A binder at this site on a flowering-plant non-specific lipid-transfer protein had to cover nonpolar side chains while satisfying the polar groups and exposed backbone among them. The starting design was a 70-residue minibinder. All structures here were modelled, so every effect on binding is a prediction, not a measurement.

Target: MKVVIPLVLVLLALAPRGEAQIGCGRVVSYLNPCIPYVTGSGPLGQCCGGVKGLYGAAKTTADRQSVCGCLKNLAQAYSAYIGKAASLPRQCGVSIPYAISPSTDCSKVK

Starting binder: SNNSSFDKEEFRKLREEILSLLPEEHKDPAREFFKMLEEGHENGEMSPEEVIDDLKFYLEIVKAEIKKAQ

The predicted pose of the binder on its target:
């Protein structure tokens, strides 16, 4: 009997690892157009499309917690721009249930 | 397959060019951005082309900022 490893097939079906889980690479790819606005060198431009795309792609609690963790790390790295960066969800009409901050507790994100 | 061997030299060259153009206080944010892109490729989340295109876009942002500072 050449049964493909059932555990692997079940995991792929129940936890779509390549498409449903959003990692930090995808997060920064969505937010790359926001750099000019956050740094003061340009307008919002395509930034809000990226912000909306990112939050629309985060469909599960696990996705939203993953995005939260990535944004927390970015907030630490971009701390000089945190005021503008933290205002982006509101400016782009996106509602998120947590603050973008180095101190955010992402385990509480629903 | 070994397609995971995207052109690491091009990735490194783009990173180095971006860092060389940034003021010191902006280098750590850029390094975090690069780390996240590299992890996305390593996990299979992002294609090599997507990573390189994102770096090229970042480089254009940095170049535009330098021109405005002059």
């Amino acid at each position: 009997m050449k049964v493909v490893i059932p555990l692997v097939l079940v995991l792929l079906a129940l936890a779509p690892r390549g498409e449903a889980q959003i990692g930090c690479g995808r997060v920064v790819s969505y937010l790359n157009p926001c750099i000019p606005y956050v740094t003061g060198s340009g307008p919002l431009g395509q930034c809000c499309g990226g912000v909306k795309g990112l939050y629309g792609a985060a469909k599960t609690t696990a996705d939203r917690q993953s995005v939260c963790g990535c944004l927390k790390n970015l907030a630490q790295a971009y701390s000089a721009y945190i005021g503008k960066a933290a205002s982006l969800p509101r400016q782009c009409g996106v509602s998120i249930p947590y603050a973008i901050s180095p101190s955010t507790d992402c385990s509480k994100v629903k | 397959s070994n397609n995971s061997s995207f052109d690491k030299e091009e990735f490194r060259k783009l990173r180095e060019e971006i860092l060389s153009l940034l003021p010191e206080e902006h280098k750590d944010p850029a390094r975090e951005f690069f780390k996240m892109l590299e992890e996305g490729h390593e996990n299979g989340e992002m294609s090599p082309e997507e990573v390189i295109d994102d770096l090229k876009f970042y480089l254009e942002i940095v170049k535009a900022e330098i021109k405005k500072a002059q």

## Mutant 1: P29E, E45Q, F57Y

Binder Pro29 lay against target Ala77 and Tyr78, Glu45 hydrogen-bonded to the target backbone at Gly23 and Arg26, and Phe57 covered target Asn32 and Pro33. The mutations were expected to weaken binding greatly. No reliable pose emerged to show why.

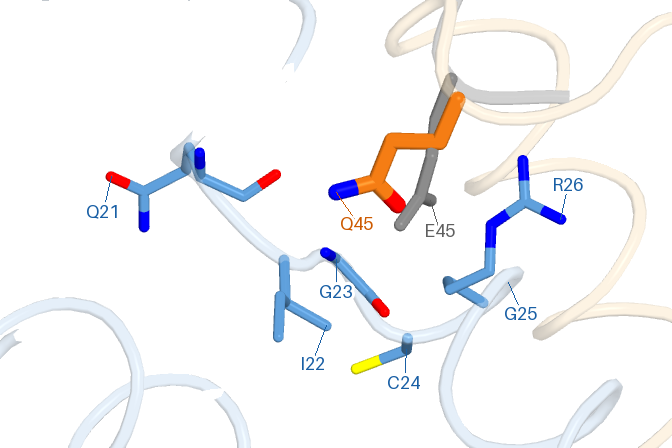
E45Q overlaid on the earlier pose near target Gly23 and Arg26, with the old side chain gray, the new one orange and target residues blue. Each close-up shows one of several predicted models, with close polar atoms joined by dashes; a bond that most other predictions lack is treated as absent in the text.

## Mutant 2: M36F, I61M

Binder Met36 nestled among target Cys24, Val28, Cys70 and Leu74, while Ile61 met target Ile35 and Pro36. The modelled complex bound far less tightly than the working design, with no settled pose. A rigid ring may have fitted worse than flexible methionine.

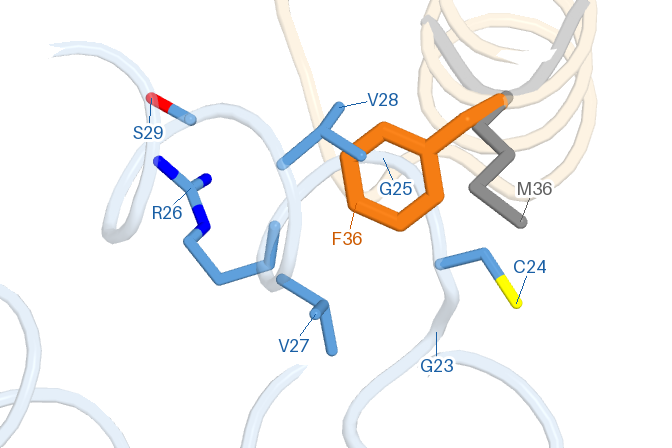
M36F overlaid on the earlier pose near target Cys24 and Val28.

## Mutant 3: M36K, L37F

Binder Met36 occupied that nonpolar patch, and Leu37 touched target Val28. This variant was predicted to be a much weaker binder. Its placement was uncertain, but burying a lysine charge would plausibly be costly.

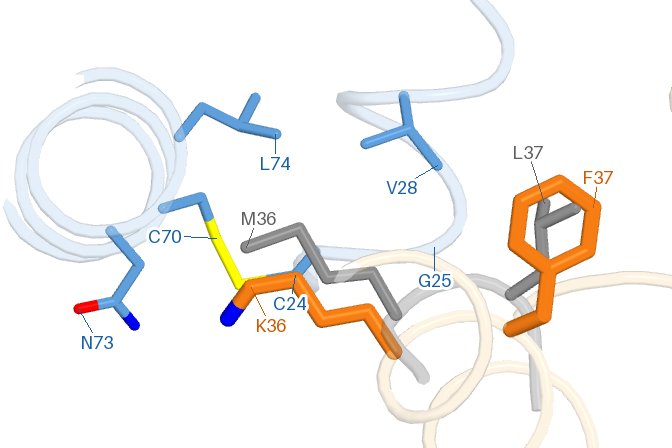
M36K and L37F overlaid on the earlier pose near target Val28 and Leu74.

## Mutant 4: F33H, G40L

Binder Phe33 contacted target Val28, Asn32 and Ile35, and Gly40 grazed target Gly25. The pair read as a large loss for predicted binding, without a dependable pose. Histidine's polarity or leucine's bulk could have been responsible.

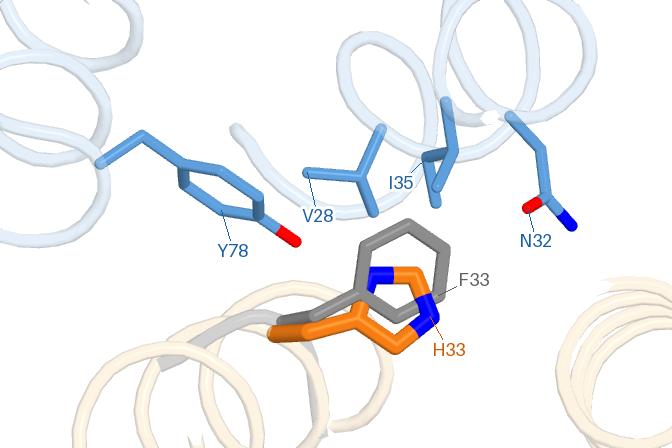
F33H overlaid on the earlier pose near target Val28, Asn32 and Ile35.

## Mutant 5: H26K, F33M

Binder His26 hydrogen-bonded to target Tyr81, and Phe33 lay against target Val28, Asn32 and Ile35. The computed verdict was affinity-enhancing, and this became the working design. Lys26 only skimmed the target, while Met33 contacted target Val28, Ile35 and Tyr78. A flexible nonpolar chain may have suited this surface, though neither mutation was tested alone.

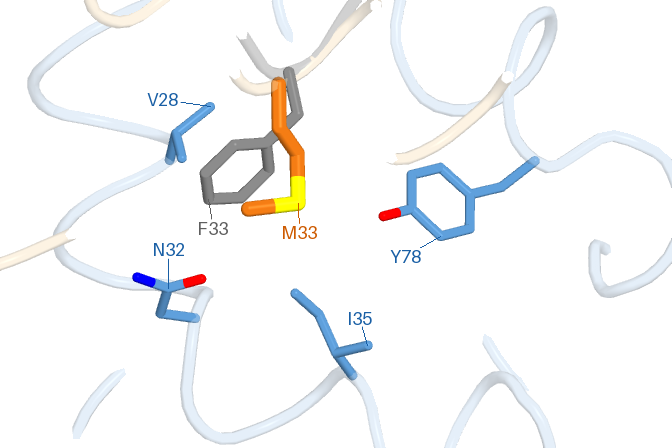
F33M beside target Val28, Ile35 and Tyr78.

## Mutant 6: P29G, M33F

Binder Pro29 rested on target Ala77 and Tyr78, and Met33 on target Val28, Ile35 and Tyr78. The mutations were expected to weaken binding sharply. The binder shifted, putting Phe33 on target Leu74 and Ala77, with Gly29 just brushing target Gln76. Glycine probably sacrificed packing and rigidity.

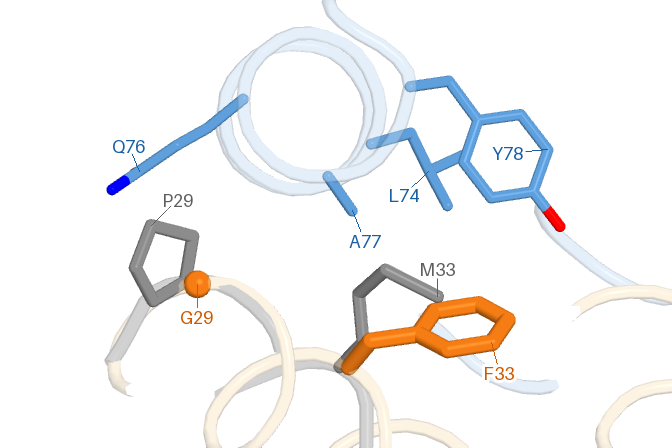
P29G and M33F near target Leu74, Gln76 and Ala77, with the old binder overlaid on the new pose.

## Mutant 7: D54S, F57Q

In the binder's third helix, Asp54 hydrogen-bonded to target Ser29 and, through its backbone, Asn32; Phe57 covered target Asn32 and Pro33. The modelled complex bound more tightly, and both mutations were kept. Ser54 preserved those bonds, and both new side chains hydrogen-bonded to target Asn32. That amide apparently favored neutral polar partners.

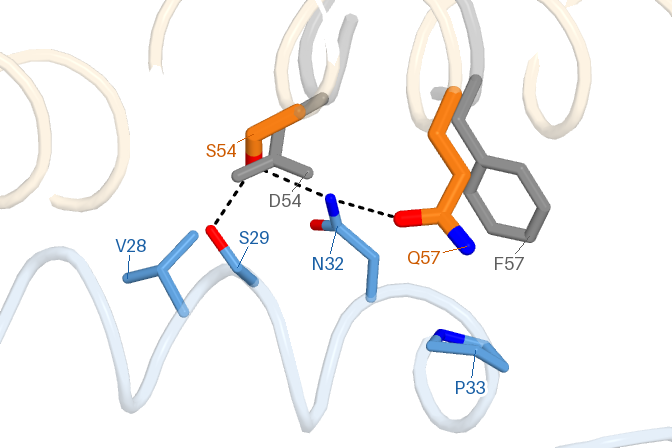
D54S and F57Q beside target Ser29 and Asn32.

## Mutant 8: E45L, E65D, K68E

Binder Glu45 bonded to the target backbone at Gly23, Gly25 and Arg26. Binder Glu65 touched target Pro36 and bonded to Ser41, which binder Lys68 grazed. The variant was a far weaker binder in the prediction, with no trustworthy pose. Leucine's side chain cannot accept backbone hydrogen bonds, a likely contributor.

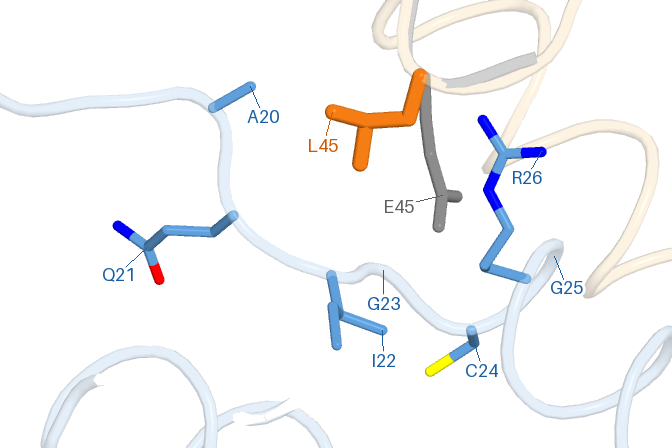
E45L overlaid on the earlier pose near target Gly23, Gly25 and Arg26.

## Mutant 9: I61Y, A64K

Binder Ile61 touched target Asn32 and Pro36, while Ala64 had no lasting contact. The pair amounted to a loss for predicted binding. Tyr61 added target Pro33 and Lys64 stayed unengaged, but the binder lost hydrogen bonds to target Gly25 and Thr39. The larger ring may have disturbed the fit elsewhere.

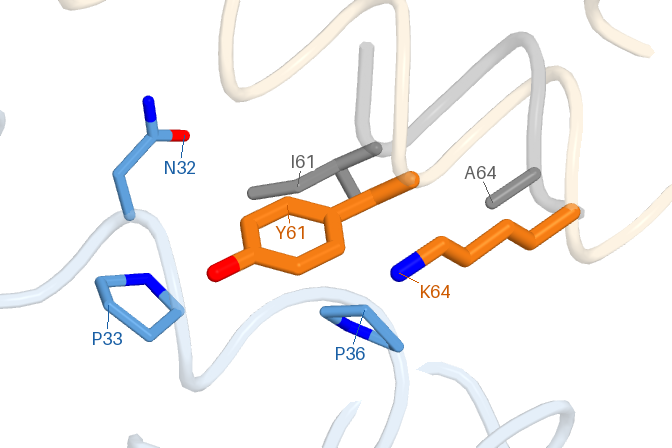
I61Y and A64K with target Asn32, Pro33 and Pro36.

## Mutant 10: M36Y, E65L

Binder Met36 sat in the patch around target Cys24, and Glu65 bonded to target Ser41. The mutations were computed to be strongly affinity-reducing. In a shifted pose, Tyr36 kept the patch and added target Asn73, while Leu65 reached target Ala80 and Tyr81. Contacts lost by binder Lys26 and Pro29 may have outweighed these gains.

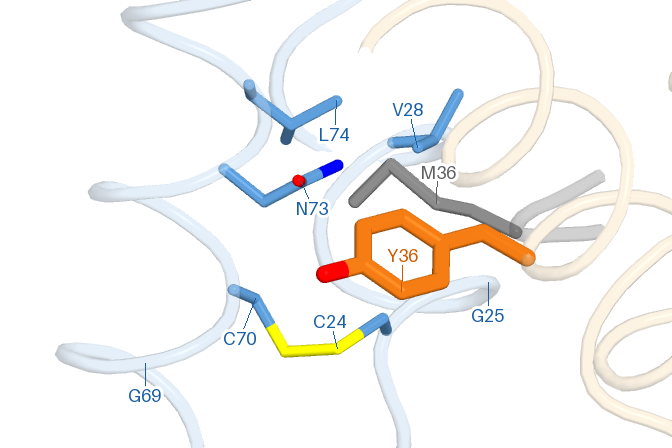
M36Y among target Cys24, Cys70, Asn73 and Leu74.

## Mutant 11: S54D, Q57N, E65A

Binder Ser54 and Gln57 bonded to target Asn32, and Glu65 to target Ser41. These mutations were expected to weaken binding greatly. Both side-chain bonds to Asn32 disappeared, and Ala65 hardly reached Ser41. Asparagine was probably too short to replace glutamine.

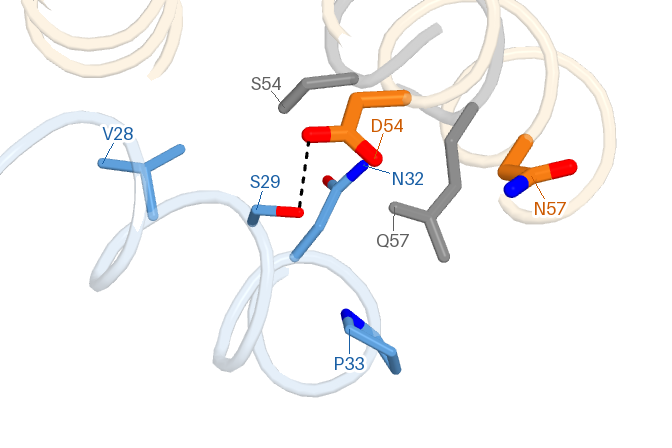
S54D and Q57N with target Ser29 and Asn32.

## Mutant 12: P29G, E65Q

Binder Pro29 contacted target Ala77 and Tyr78, and Glu65 met target Pro36 and Ser41. The complex was predicted to bind far less tightly. The binder moved, and Gln65 bonded to the backbone of target Ala80, but Gly29 made only glancing contact. As in mutant 6, losing proline was a plausible cause.

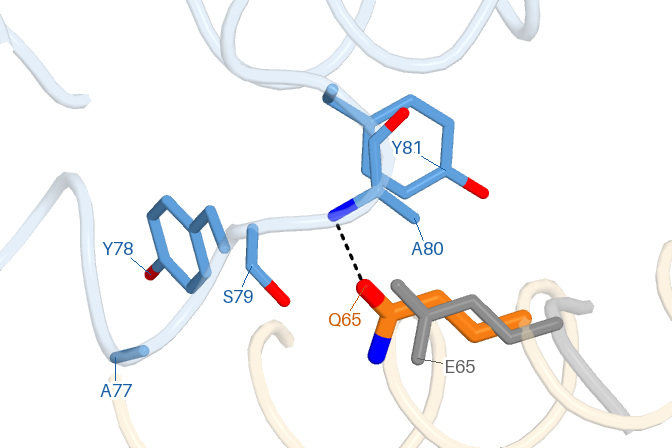
E65Q near target Ala80 and Tyr81, with the old binder overlaid on the new pose.

## Mutant 13: M33F, I61G, E65F

Binder Met33 touched target Val28, Ile35 and Tyr78; Ile61 met target Asn32 and Pro36; Glu65 bonded to target Ser41. This variant was a stronger predicted binder and became the working design. The pose shifted, placing Phe33 on target Leu74 and Ala77, and Phe65 on target Ala80 and Tyr81. The backbones of Gly61 and Phe65 both hydrogen-bonded to that tyrosine. Glycine may have made room for it while Phe65 supplied an aromatic partner. M33F had also appeared in mutant 6, so the combination probably mattered.

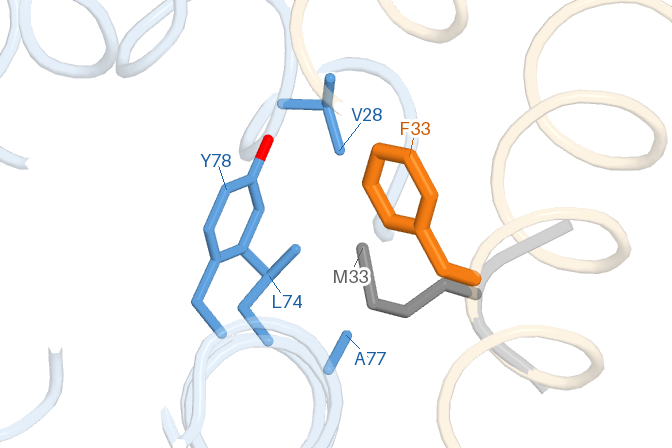
M33F near target Leu74 and Ala77, with the old binder overlaid on the new pose.

## Mutant 14: Y58E, F65V

Binder Tyr58 lay on target Ala77 and Tyr78 and bonded to the Ala77 backbone, while Phe65 covered target Ala80 and Tyr81. The prediction pointed to a large loss for binding. No clear pose emerged, but removing both rings presumably cost much nonpolar contact.

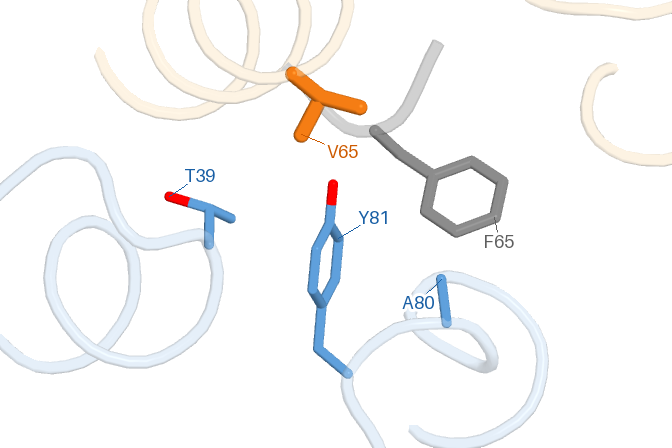
F65V with target Ala80 and Tyr81.

## Mutant 15: K26E, Y58R

Binder Lys26 brushed target Ser79 and Ala80, and Tyr58 engaged target Ala77 and Tyr78. The computed effect was strongly affinity-reducing. Arg58 kept the backbone bond but stopped packing against Ala77, and binder Gln57 and Phe65 lost their bonds to target Asn32 and Tyr81. Tyrosine's ring may have helped seat the whole helix.

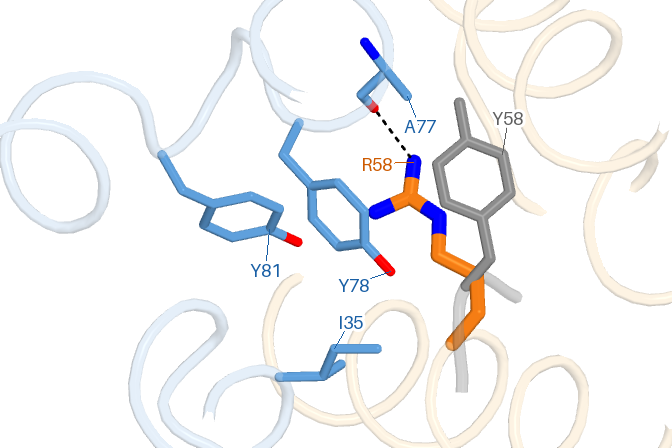
Y58R beside target Ala77 and Tyr78.

## Mutant 16: F33A, L37R

Binder Phe33 covered target Leu74 and Ala77, and Leu37 grazed target Val28. The pair was expected to weaken binding substantially. Arg37 contacted Val28 and bonded to target Tyr78, but Ala33 scarcely reached Ala77, and binder Glu45 and Ser54 lost hydrogen bonds. The new contacts apparently could not offset these losses.

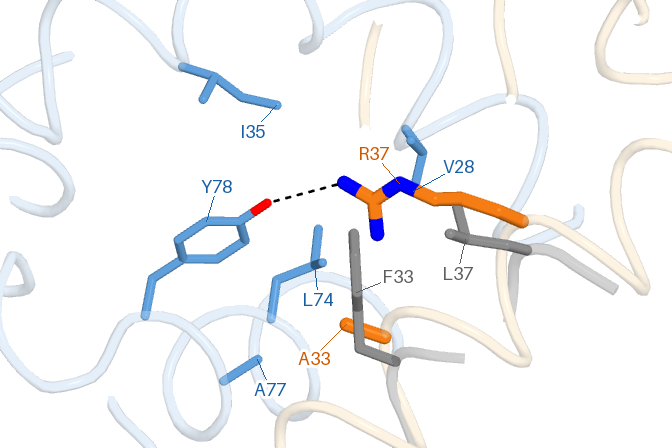
F33A and L37R with target Val28, Ala77 and Tyr78.

## The resulting design

Mutant 13 was the best overall, with far better predicted binding than the start. It carried H26K, D54S, F57Q, I61G and E65F, with position 33 back to phenylalanine.

Final binder: SNNSSFDKEEFRKLREEILSLLPEEKKDPAREFFKMLEEGHENGEMSPEEVIDSLKQYLEGVKAFIKKAQ

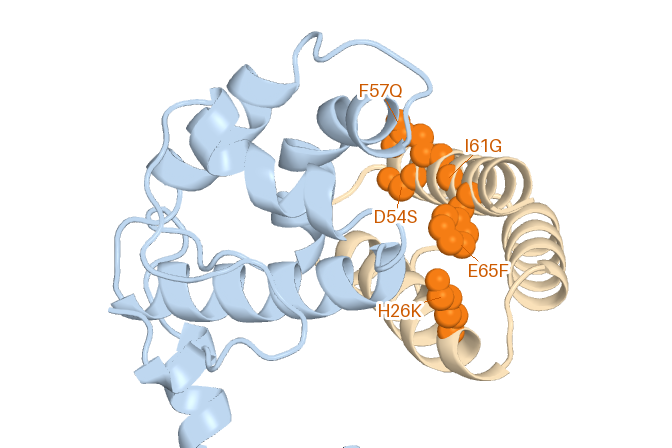
The final complex, with the target pale blue, the binder pale orange and side chains differing from the start as orange spheres.

Because mutations always came in groups, preferences at single positions remained inferences. The predictions favored flexible, nonpolar Met36 on the binder against target Cys24, Cys70 and Leu74, supported by Pro29 and a large nonpolar residue at 33. Binder aromatics at 58 and 65 suited the target stretch from Ala77 to Tyr81, with glycine at 61. The favored polar partners were binder Glu45 for the target backbone at Gly23, Gly25 and Arg26, and binder Ser54 and Gln57 for target Asn32.

The predictions disfavored binders with rings or charge at 36, glycine or glutamate at 29, alanine or histidine at 33, or charge at 58, as well as those that replaced Glu45 or gave up the side-chain bonds to target Asn32.